A tyrosine on a strand at the protein's surface is the landmark of this binding site. It belongs to the target, an archaeal HTH bat-type domain-containing protein, and the binder is a nanobody. Every structure and binding effect described here is computed rather than measured.

Target sequence: MDYTFLVWDVVRMLGSMAGQPHIVMVLVRNSTCKVVELLASKKIEGIFRNVRVGETVSSHLIQLSGRLELSEVNRLGLEAYLIGRSFLWVDAPSCKACKILSRTPAIPRSIIYLKGVGVVFSFLTPGQIATKKIIAMLRDAGLDVEVLNKTVLDLKRMLTRRQTEVLLAAVEMNYFNEPRQVSLADIAERLGLAKSTISRHLRAAMKKLAIDQSLRPIG

Starting nanobody: EVQLVESGGGVVQPGGSLRLSCAASGFTSSSYNNYWYRQAAGIERELIASILWNGVKIYADSVKGRFTISRDNSENTMYLQMNSLRAEDTGLYYCVKQPYGNFFQILFEGFGHWGQGTLVTVSS

Predicted starting complex, target first:
């Protein structure tokens, strides 16, 4: 799980754009996802690990709860590939909302499929102007869009460069292993910093991650 | 071990009210989406109410304005207040808790922890 690396990439990209990022949640009524419907209808369970939202085709990497045989995959009726016995790659036509979002700077955070109601999209935008434009583009395409929530992403809750360096050094040096084989002093020596500085940065980094993270897996 | 137990179902006349409860045990996080589903005989399950991790509430058109979802995180309990009940509201009602994380996720219906259901019968 590379949450820290993904967060840093997002921060760098947003930092090169104007304004403070927004987290936007919208409901697109009377919409659905064929991949989700197909998997549910065949009682195939899993966790979506990644989705590439494309203009015509969206790609899905799914970690399966169980195992599938190749014959079961062939019966899905979509372009699908079994990777090992535990991962499924599925290509499917993009829905209208996904097509539109793929043409904008929106960065998806979650997609929640509510059968009979619609699809909830949560995404990051670079700021208020982009948010308004993205919502307008969705509505101009004829989608029934309800804005559920908008908040400003507090970038100060992201790890600083120094906090990241200290955390990664601790991981690389096996500080978190049981039994622990390195001390804070060892990390301080490696980075050329005082032990108290290492302790402060590591504590701050861990606090930010704890506040930001869910430690419970899906399903 | 995670368990969900629904209660509050029963027989009620049209126009009446019921309050369903869903008691959860074995949960240690407040990062869940909560749902109520119902299933009438011979019909696929219908998602009727949602309360997301951040408190946003979403209802199916069939129940909007009549049903209210709520939760009490201190008691780890979720509720469905059902008013102005109709014959078509008859069915088995399930509560669901679906984990939610901070990473990119695609969440779909039916994925999560399910209760056993509580029966609601609306009849004259």
């Amino acid at each position: 799980m590379d949450y820290t690396f993904l967060v840093w990439d997002v921060v760098r990209m947003l930092g090169s754009m104007a304004g403070q990022p927004h987290i936007v949640m919208v409901l697109v009524r009377n919409s659905t996802c064929k991949v989700v419907e197909l998997l549910a209808s065949k009682k195939i369970e899993g966790i979506f690990r990644n989705v590439r939202v494309g203009e015509t085709v969206s790609s899905h990497l799914i970690q399966l709860s169980g195992r599938l045989e190749l014959s079961e995959v062939n019966r899905l009726g979509l372009e699908a590939y079994l990777i090992g016995r535990s991962f499924l790659w599925v290509d499917a036509p993009s829905c209208k909302a996904c097509k539109i979002l793929s043409r904008t700077p929106a960065i998806p955070r979650s997609i929640i499929y509510l059968k009979g109601v619609g699809v909830v999209f949560s995404f990051l935008t670079p700021g208020q102007i982009a948010t308004k434009k993205i919502i307008a583009m969705l509505r101009d395409a004829g989608l029934d869009v309800e804005v559920l929530n908008k908040t400003v992403l507090d970038l100060k809750r992201m790890l600083t460069r120094r906090q990241t360096e200290v955390l990664l050094a601790a991981v690389e040096m096996n500080y978190f292993n049981e039994p622990r084989q390195v001390s804070l002093a060892d990390i301080a020596e490696r980075l050329g910093l005082a032990k108290s500085t290492i302790s402060r940065h590591l504590r701050a980094a861990m606090k930010k991650l704890a506040i930001d993270q869910s430690l419970r897996p899906i399903g | 071990e995670v368990q969900l137990v629904e209660s509050g179902g029963g027989v009620v006349q049209p126009g009446g009210s019921l309050r369903l409860s869903c008691a959860a045990s074995g949960f240690t996080s407040s990062s869940y989406n909560n749902y109520w589903y119902r299933q009438a005989a011979g019909i696929e399950r219908e998602l009727i109410a949602s309360i997301l991790w951040n408190g946003v509430k979403i209802y199916a058109d069939s129940v909007k304005g009549r049903f209210t979802i709520s939760r009490d995180n201190s008691e780890n309990t979720m509720y469905l207040q059902m008013n102005s009940l109709r014959a078509e509201d008859t069915g088995l009602y399930y509560c669901v808790k679906q984990p939610y994380g901070n990473f990119f996720q695609i969440l779909f219906e039916g994925f999560g922890h399910w209760g056993q259901g509580t029966l609601v019968t609306v009849s004259s």

Numbering runs sequentially along each chain, with no antibody scheme applied. Each candidate carries one nanobody mutation and is compared with the parent, the best design up to that point.

Consider S29D, at a CDR1 serine with no lasting target contact. Does it raise, lower, or preserve predicted binding? It preserves it, and the parent stays. The aspartate also finds no steady partner, and contact changes elsewhere appear to balance out.

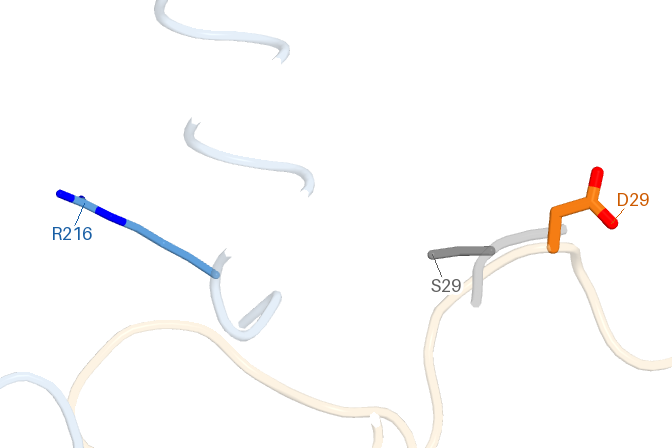
S29D is shown with target Arg216, with the old side chain in gray, the new one in orange and the target in blue. Only one of the repeated predictions is pictured each time, with dashes for its possible hydrogen bonds; the text counts only contacts that most of the models share.

Does F108V, at a CDR3 phenylalanine resting against target Val36 and Phe48, favour binding or disfavour it? It favours it in the prediction, and this candidate becomes the parent. Valine keeps the Val36 contact and gives up Phe48 as the nanobody shifts position. The smaller side chain may let the loop settle more comfortably.

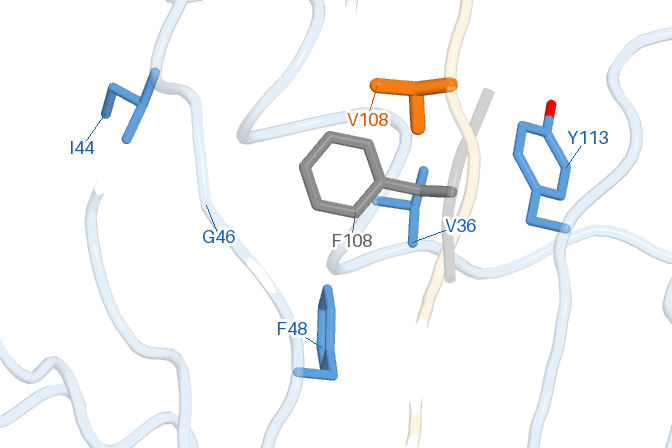
F108V is shown with target Val36, Phe48 and Tyr113.

In CDR2, Val56 lies against target Met25 and Leu148. Is V56F favourable or unfavourable for predicted binding? Strongly unfavourable, so valine stays. No reliable arrangement of the complex emerges, leaving no new contacts to inspect. The ring is plausibly too large for the space.

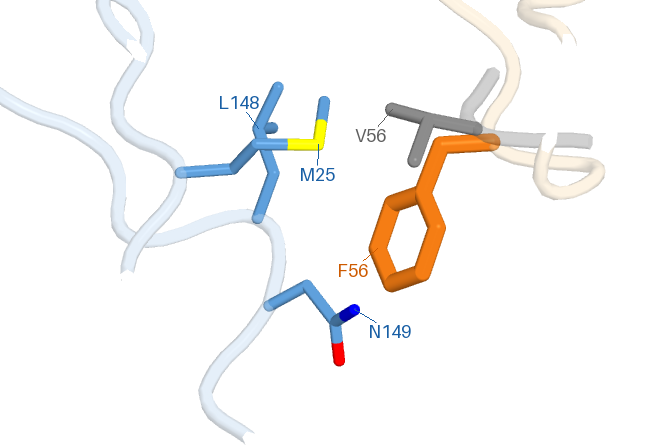
V56F is shown with target Met25, Leu148 and Asn149.

Consider I58Y, at a CDR2 isoleucine touching target Leu114 and Leu148. Does computed binding rise, fall, or hold? It falls sharply, and the mutation is dropped. The nanobody cannot be placed with confidence, so the cause is uncertain, but a long ring with a polar tip may fit poorly against these leucines.

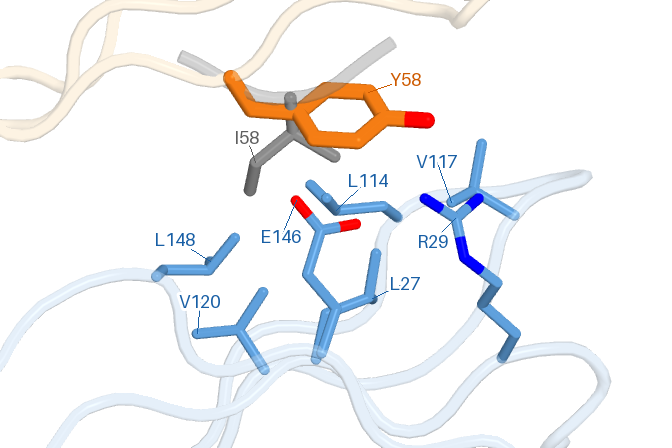
I58Y is shown with target Leu27, Leu114 and Leu148.

Ser31 of CDR1 only grazes target Arg216 and Pro217. Does S31N favour or disfavour modelled binding? Neither, it seems, and serine is retained. Asparagine rests more fully on Pro217, but a small contact with the target's tail probably adds little.

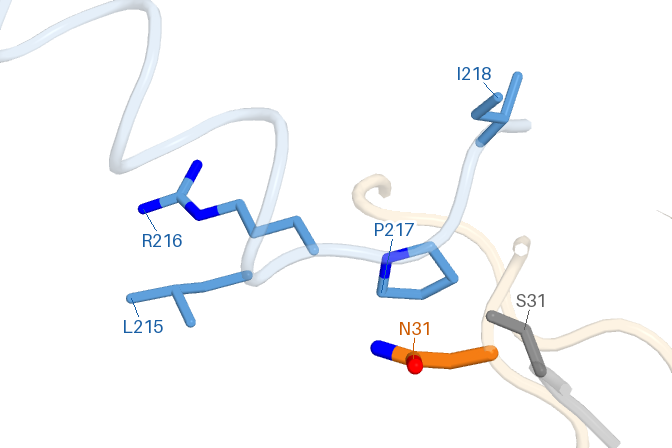
S31N is shown with target Arg216, Pro217 and Ile218.

Is I106L, at a CDR3 residue nestled against target Val36, Phe48 and Tyr113, favourable or unfavourable? Neither; it looks neutral in the prediction, and the parent stands. Leucine holds Val36 and Phe48 while losing Tyr113. This hydrophobic patch seems to accept either branching pattern in a side chain of this size.

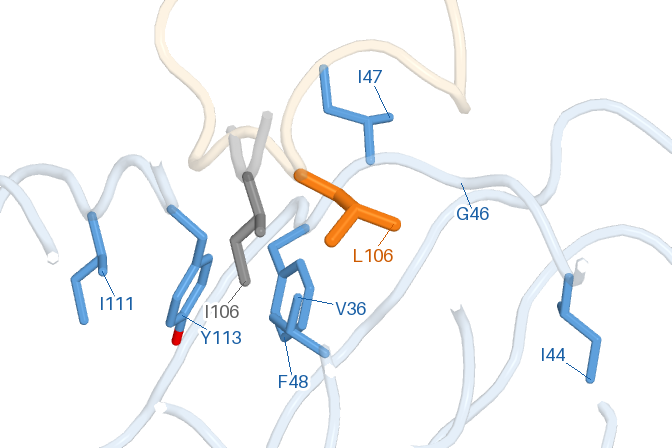
I106L is shown with target Val36, Phe48 and Tyr113.

Consider F104I, where the CDR3 ring meets target Phe48, Asn50, Val51, Pro108 and Arg109. Does it raise, lower, or preserve predicted binding? It preserves it and is not carried forward. Isoleucine touches target Phe48, Val51, Ser110 and Ile111, and its backbone hydrogen-bonds to that of Phe48. One set of contacts apparently substitutes for the other.

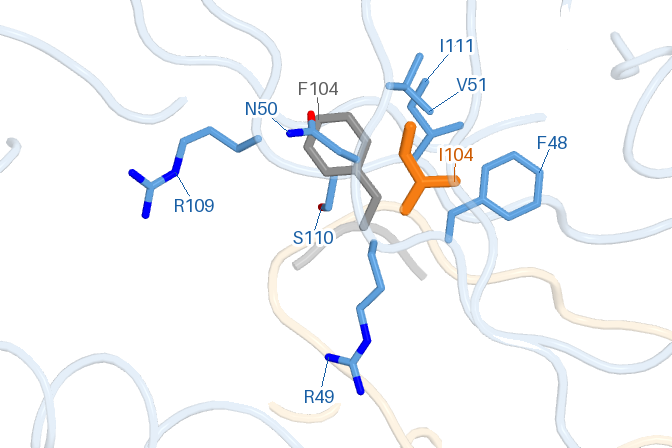
F104I is shown with target Phe48, Val51, Ser110 and Ile111.

Does N102L, at a CDR3 asparagine that brushes target Arg49 and Arg216, help or hinder computed binding? Neither, it seems, so the parent is unchanged. Leucine makes only glancing contact with target Gln213 and Leu215. It probably remains too exposed for its hydrophobic surface to be useful.

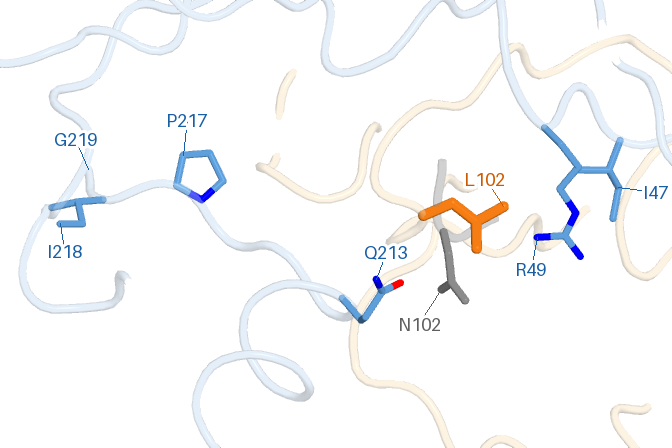
N102L is shown with target Arg49, Gln213 and Pro217.

The backbone of CDR2 Tyr59 forms a hydrogen bond with target Arg29. Is Y59A favourable or unfavourable for predicted binding? Unfavourable, and tyrosine stays. With alanine the bond disappears and Arg29 is scarcely reached. Alanine has the same backbone groups, so the ring may act indirectly, by supporting this stretch of the nanobody.

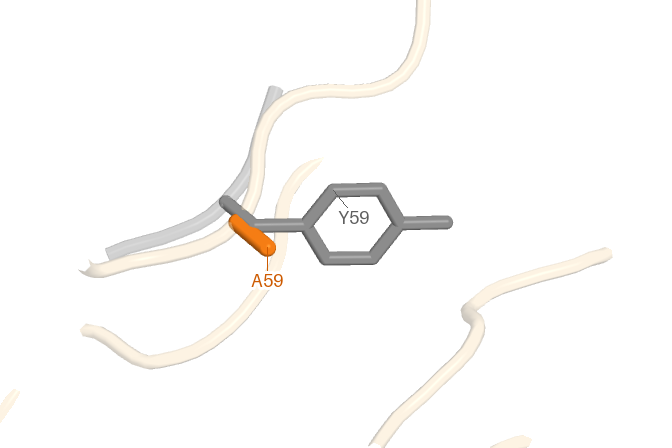
Y59A is shown with no target residue near enough to draw.

Consider F103G, at a CDR3 ring in only light contact with target Phe48, Arg49, Arg109 and Ser110. Does modelled binding rise, fall, or hold? It rises, and this candidate is the new parent. Glycine forms a backbone-to-backbone hydrogen bond with target Ile111. Nanobody Tyr100 and Gln105 gain contact with target Ile112, and nanobody Val108 with target Ala40, although Ile106 of the loop leaves target Tyr113. Trading a little-used ring for glycine's flexibility likely lets the backbone approach the target strand.

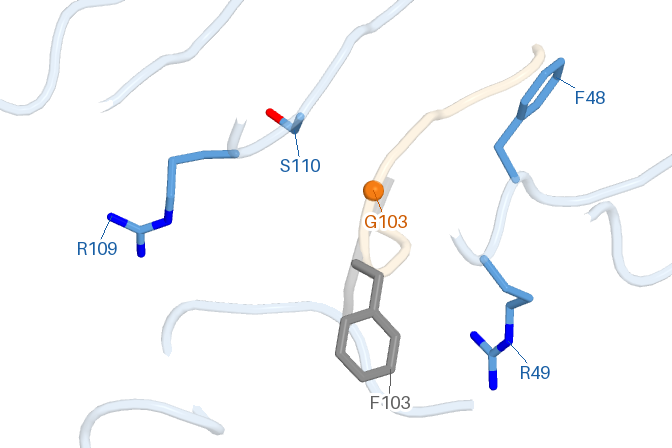
F103G is shown with target Phe48, Arg49, Arg109 and Ser110.

Nanobody Phe104 now touches target Phe48, Val51 and Ile111, with a backbone hydrogen bond to Phe48. Does F104W favour or disfavour predicted binding? Apparently neither, and phenylalanine remains. Of those interactions, tryptophan keeps only the packing against Phe48. The contacts do not explain why this costs so little, though the result agrees with the tolerance for isoleucine here.

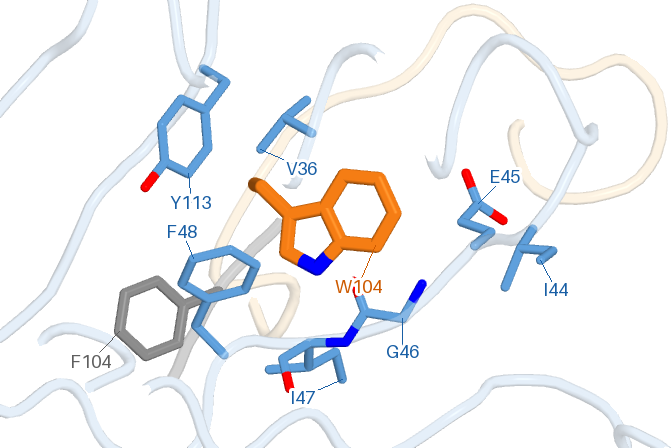
F104W is shown with target Val36, Phe48 and Tyr113, with the old binder laid onto the new pose.

Is N102G favourable or unfavourable, given that this CDR3 asparagine now skims target Phe48, Arg49, Arg216 and Pro217? Neither; computed binding is about level, and the parent is kept. Glycine just reaches Pro217, and nanobody Trp53 loses contact with target Met25. With leucine and glycine both tolerated, this side chain seems to contribute little.

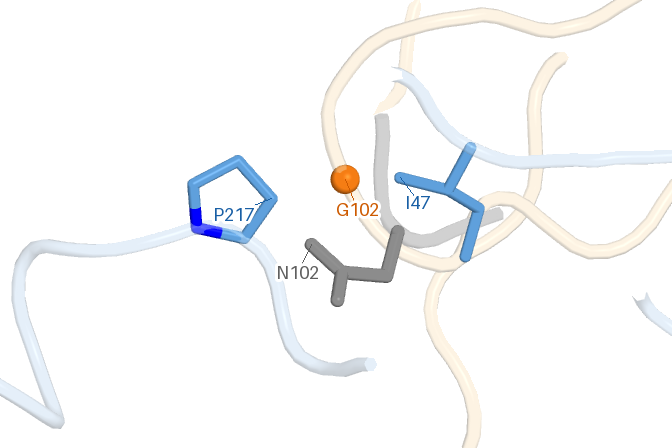
N102G is shown with target Ile47 and Pro217, with the old binder overlaid on the new pose.

Consider N33P, at a CDR1 asparagine in faint contact with target Ile112. Does it raise, lower, or preserve predicted binding? It preserves it, and asparagine stays. Proline has no steady target contact. Nanobody Trp53 gains contact with Ile112 as Tyr100 and Gln105 of CDR3 lose it, in a rearrangement that may roughly cancel out.

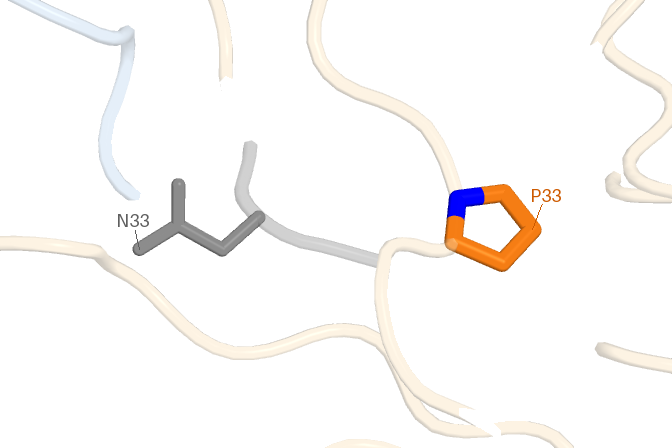
N33P is shown with the old binder laid onto the new pose and no target residue near enough to draw.

In the parent that carries Gly103, nanobody Val56 still touches target Met25 and Leu148. Does V56F favour or disfavour binding in this setting? It greatly disfavours it in the prediction, and valine is again retained. The ring meets target Leu148 and Asn149 but loses Met25, while nanobody Ile58 parts from Leu148. The same result in two parents suggests that this much bulk disrupts the fit of CDR2.

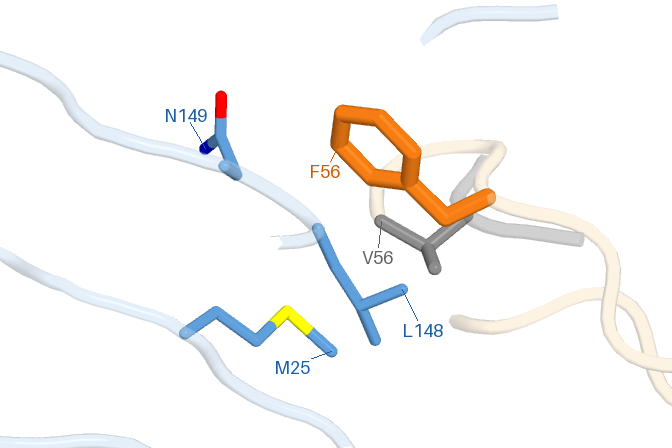
V56F is shown beside target Met25, Leu148 and Asn149.

Glu109 of CDR3 lies just within reach of target Glu45. Is E109A favourable or unfavourable for modelled binding? Favourable, and the candidate takes over as parent. The nanobody shifts, and alanine rests on target Leu114 while its backbone hydrogen-bonds to that of target Tyr113. Nanobody Gln105 gains a backbone bond with target Arg109, although the bond from nanobody Tyr59 to target Arg29 is lost. Removing a negative charge near another may ease repulsion and let the loop pair further along the strand.

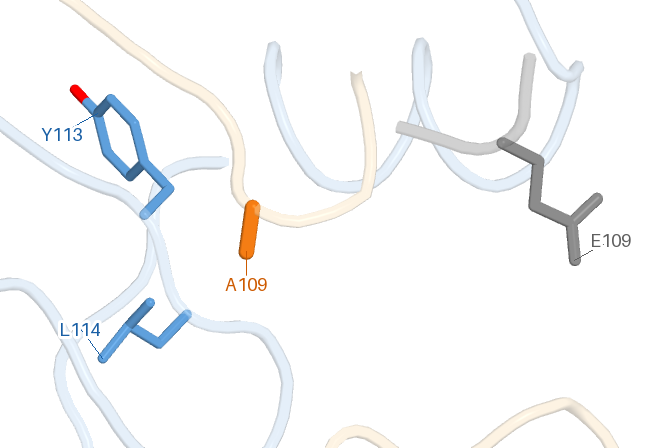
E109A is shown with target Tyr113 and Leu114, with the old binder overlaid on the new pose.

Consider F111Y, at a CDR3 ring lying on target Ala40, Ile44 and Glu45. Does computed binding rise, fall, or hold? It holds, and the parent stays. Tyrosine only brushes target Ile44 and Gly46, and nanobody Ile106 loses target Ile111 and Tyr113. Why the thinner packing has so little effect is unclear from the contacts.

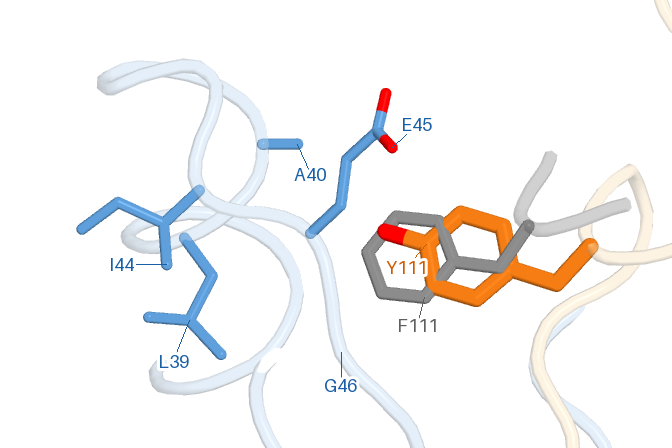
F111Y is shown with target Ala40, Ile44, Glu45 and Gly46.

Leu107 of CDR3 sits against target Ile112 and forms backbone hydrogen bonds with target Ile111 and Tyr113. Does L107P favour or disfavour predicted binding? It disfavours it, and leucine is kept. In a shifted pose, proline touches target Tyr113 and Leu114, but those hydrogen bonds vanish. So do the bonds from nanobody Gln105 to target Arg109 and from nanobody Ala109 to target Tyr113. Proline lacks an amide hydrogen and constrains the backbone, which probably interrupts the strand pairing.

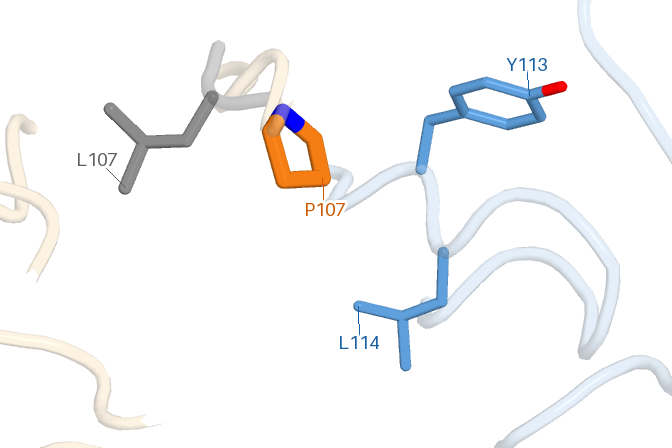
L107P is shown with target Tyr113 and Leu114.

The best design in the series is F103G+F108V+E109A. Its predicted binding is far better than that of the starting nanobody, and its interface is modelled with confidence.

Final nanobody: EVQLVESGGGVVQPGGSLRLSCAASGFTSSSYNNYWYRQAAGIERELIASILWNGVKIYADSVKGRFTISRDNSENTMYLQMNSLRAEDTGLYYCVKQPYGNGFQILVAGFGHWGQGTLVTVSS

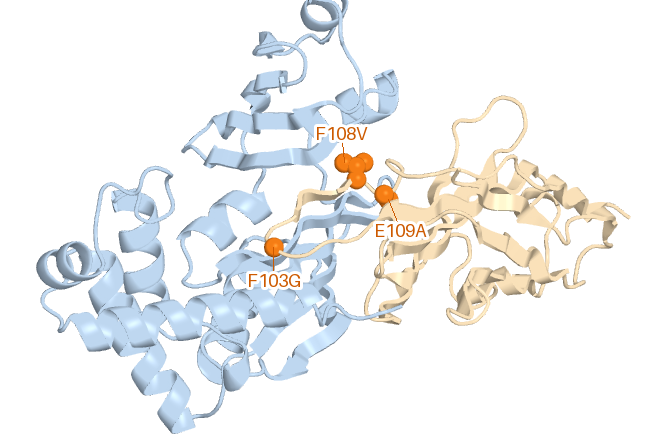
The final complex is shown with the target in pale blue, the nanobody in pale orange and the side chains that differ from the start as orange spheres.

Against this target, the predictions favour a CDR3 that pairs backbone to backbone with the strand bearing Tyr113. Nanobody Gln105, Leu107 and Ala109 carry that pairing, to target Arg109, Ile111 and Tyr113. Small residues suit particular places in this loop: glycine at 103 and valine at 108 are preferred to phenylalanine, and alanine at 109 to glutamate. Nanobody positions 104, 106 and 111 supply hydrophobic packing with some latitude in shape, while the mutations tried at 29, 31, 33 and 102 make little difference.

In CDR2, the predictions favour aliphatic side chains, with Leu52, Val56 and Ile58 covering target Met25, Ile112, Leu114 and Leu148. Nearby, framework Glu44 forms a salt bridge with target Lys115, although neither it nor Leu52 is varied here. The nanobody changes to avoid, as computed, are aromatic bulk at 56 or 58 above all, followed by trimming Tyr59 to alanine or putting proline at 107, in the middle of the paired strand.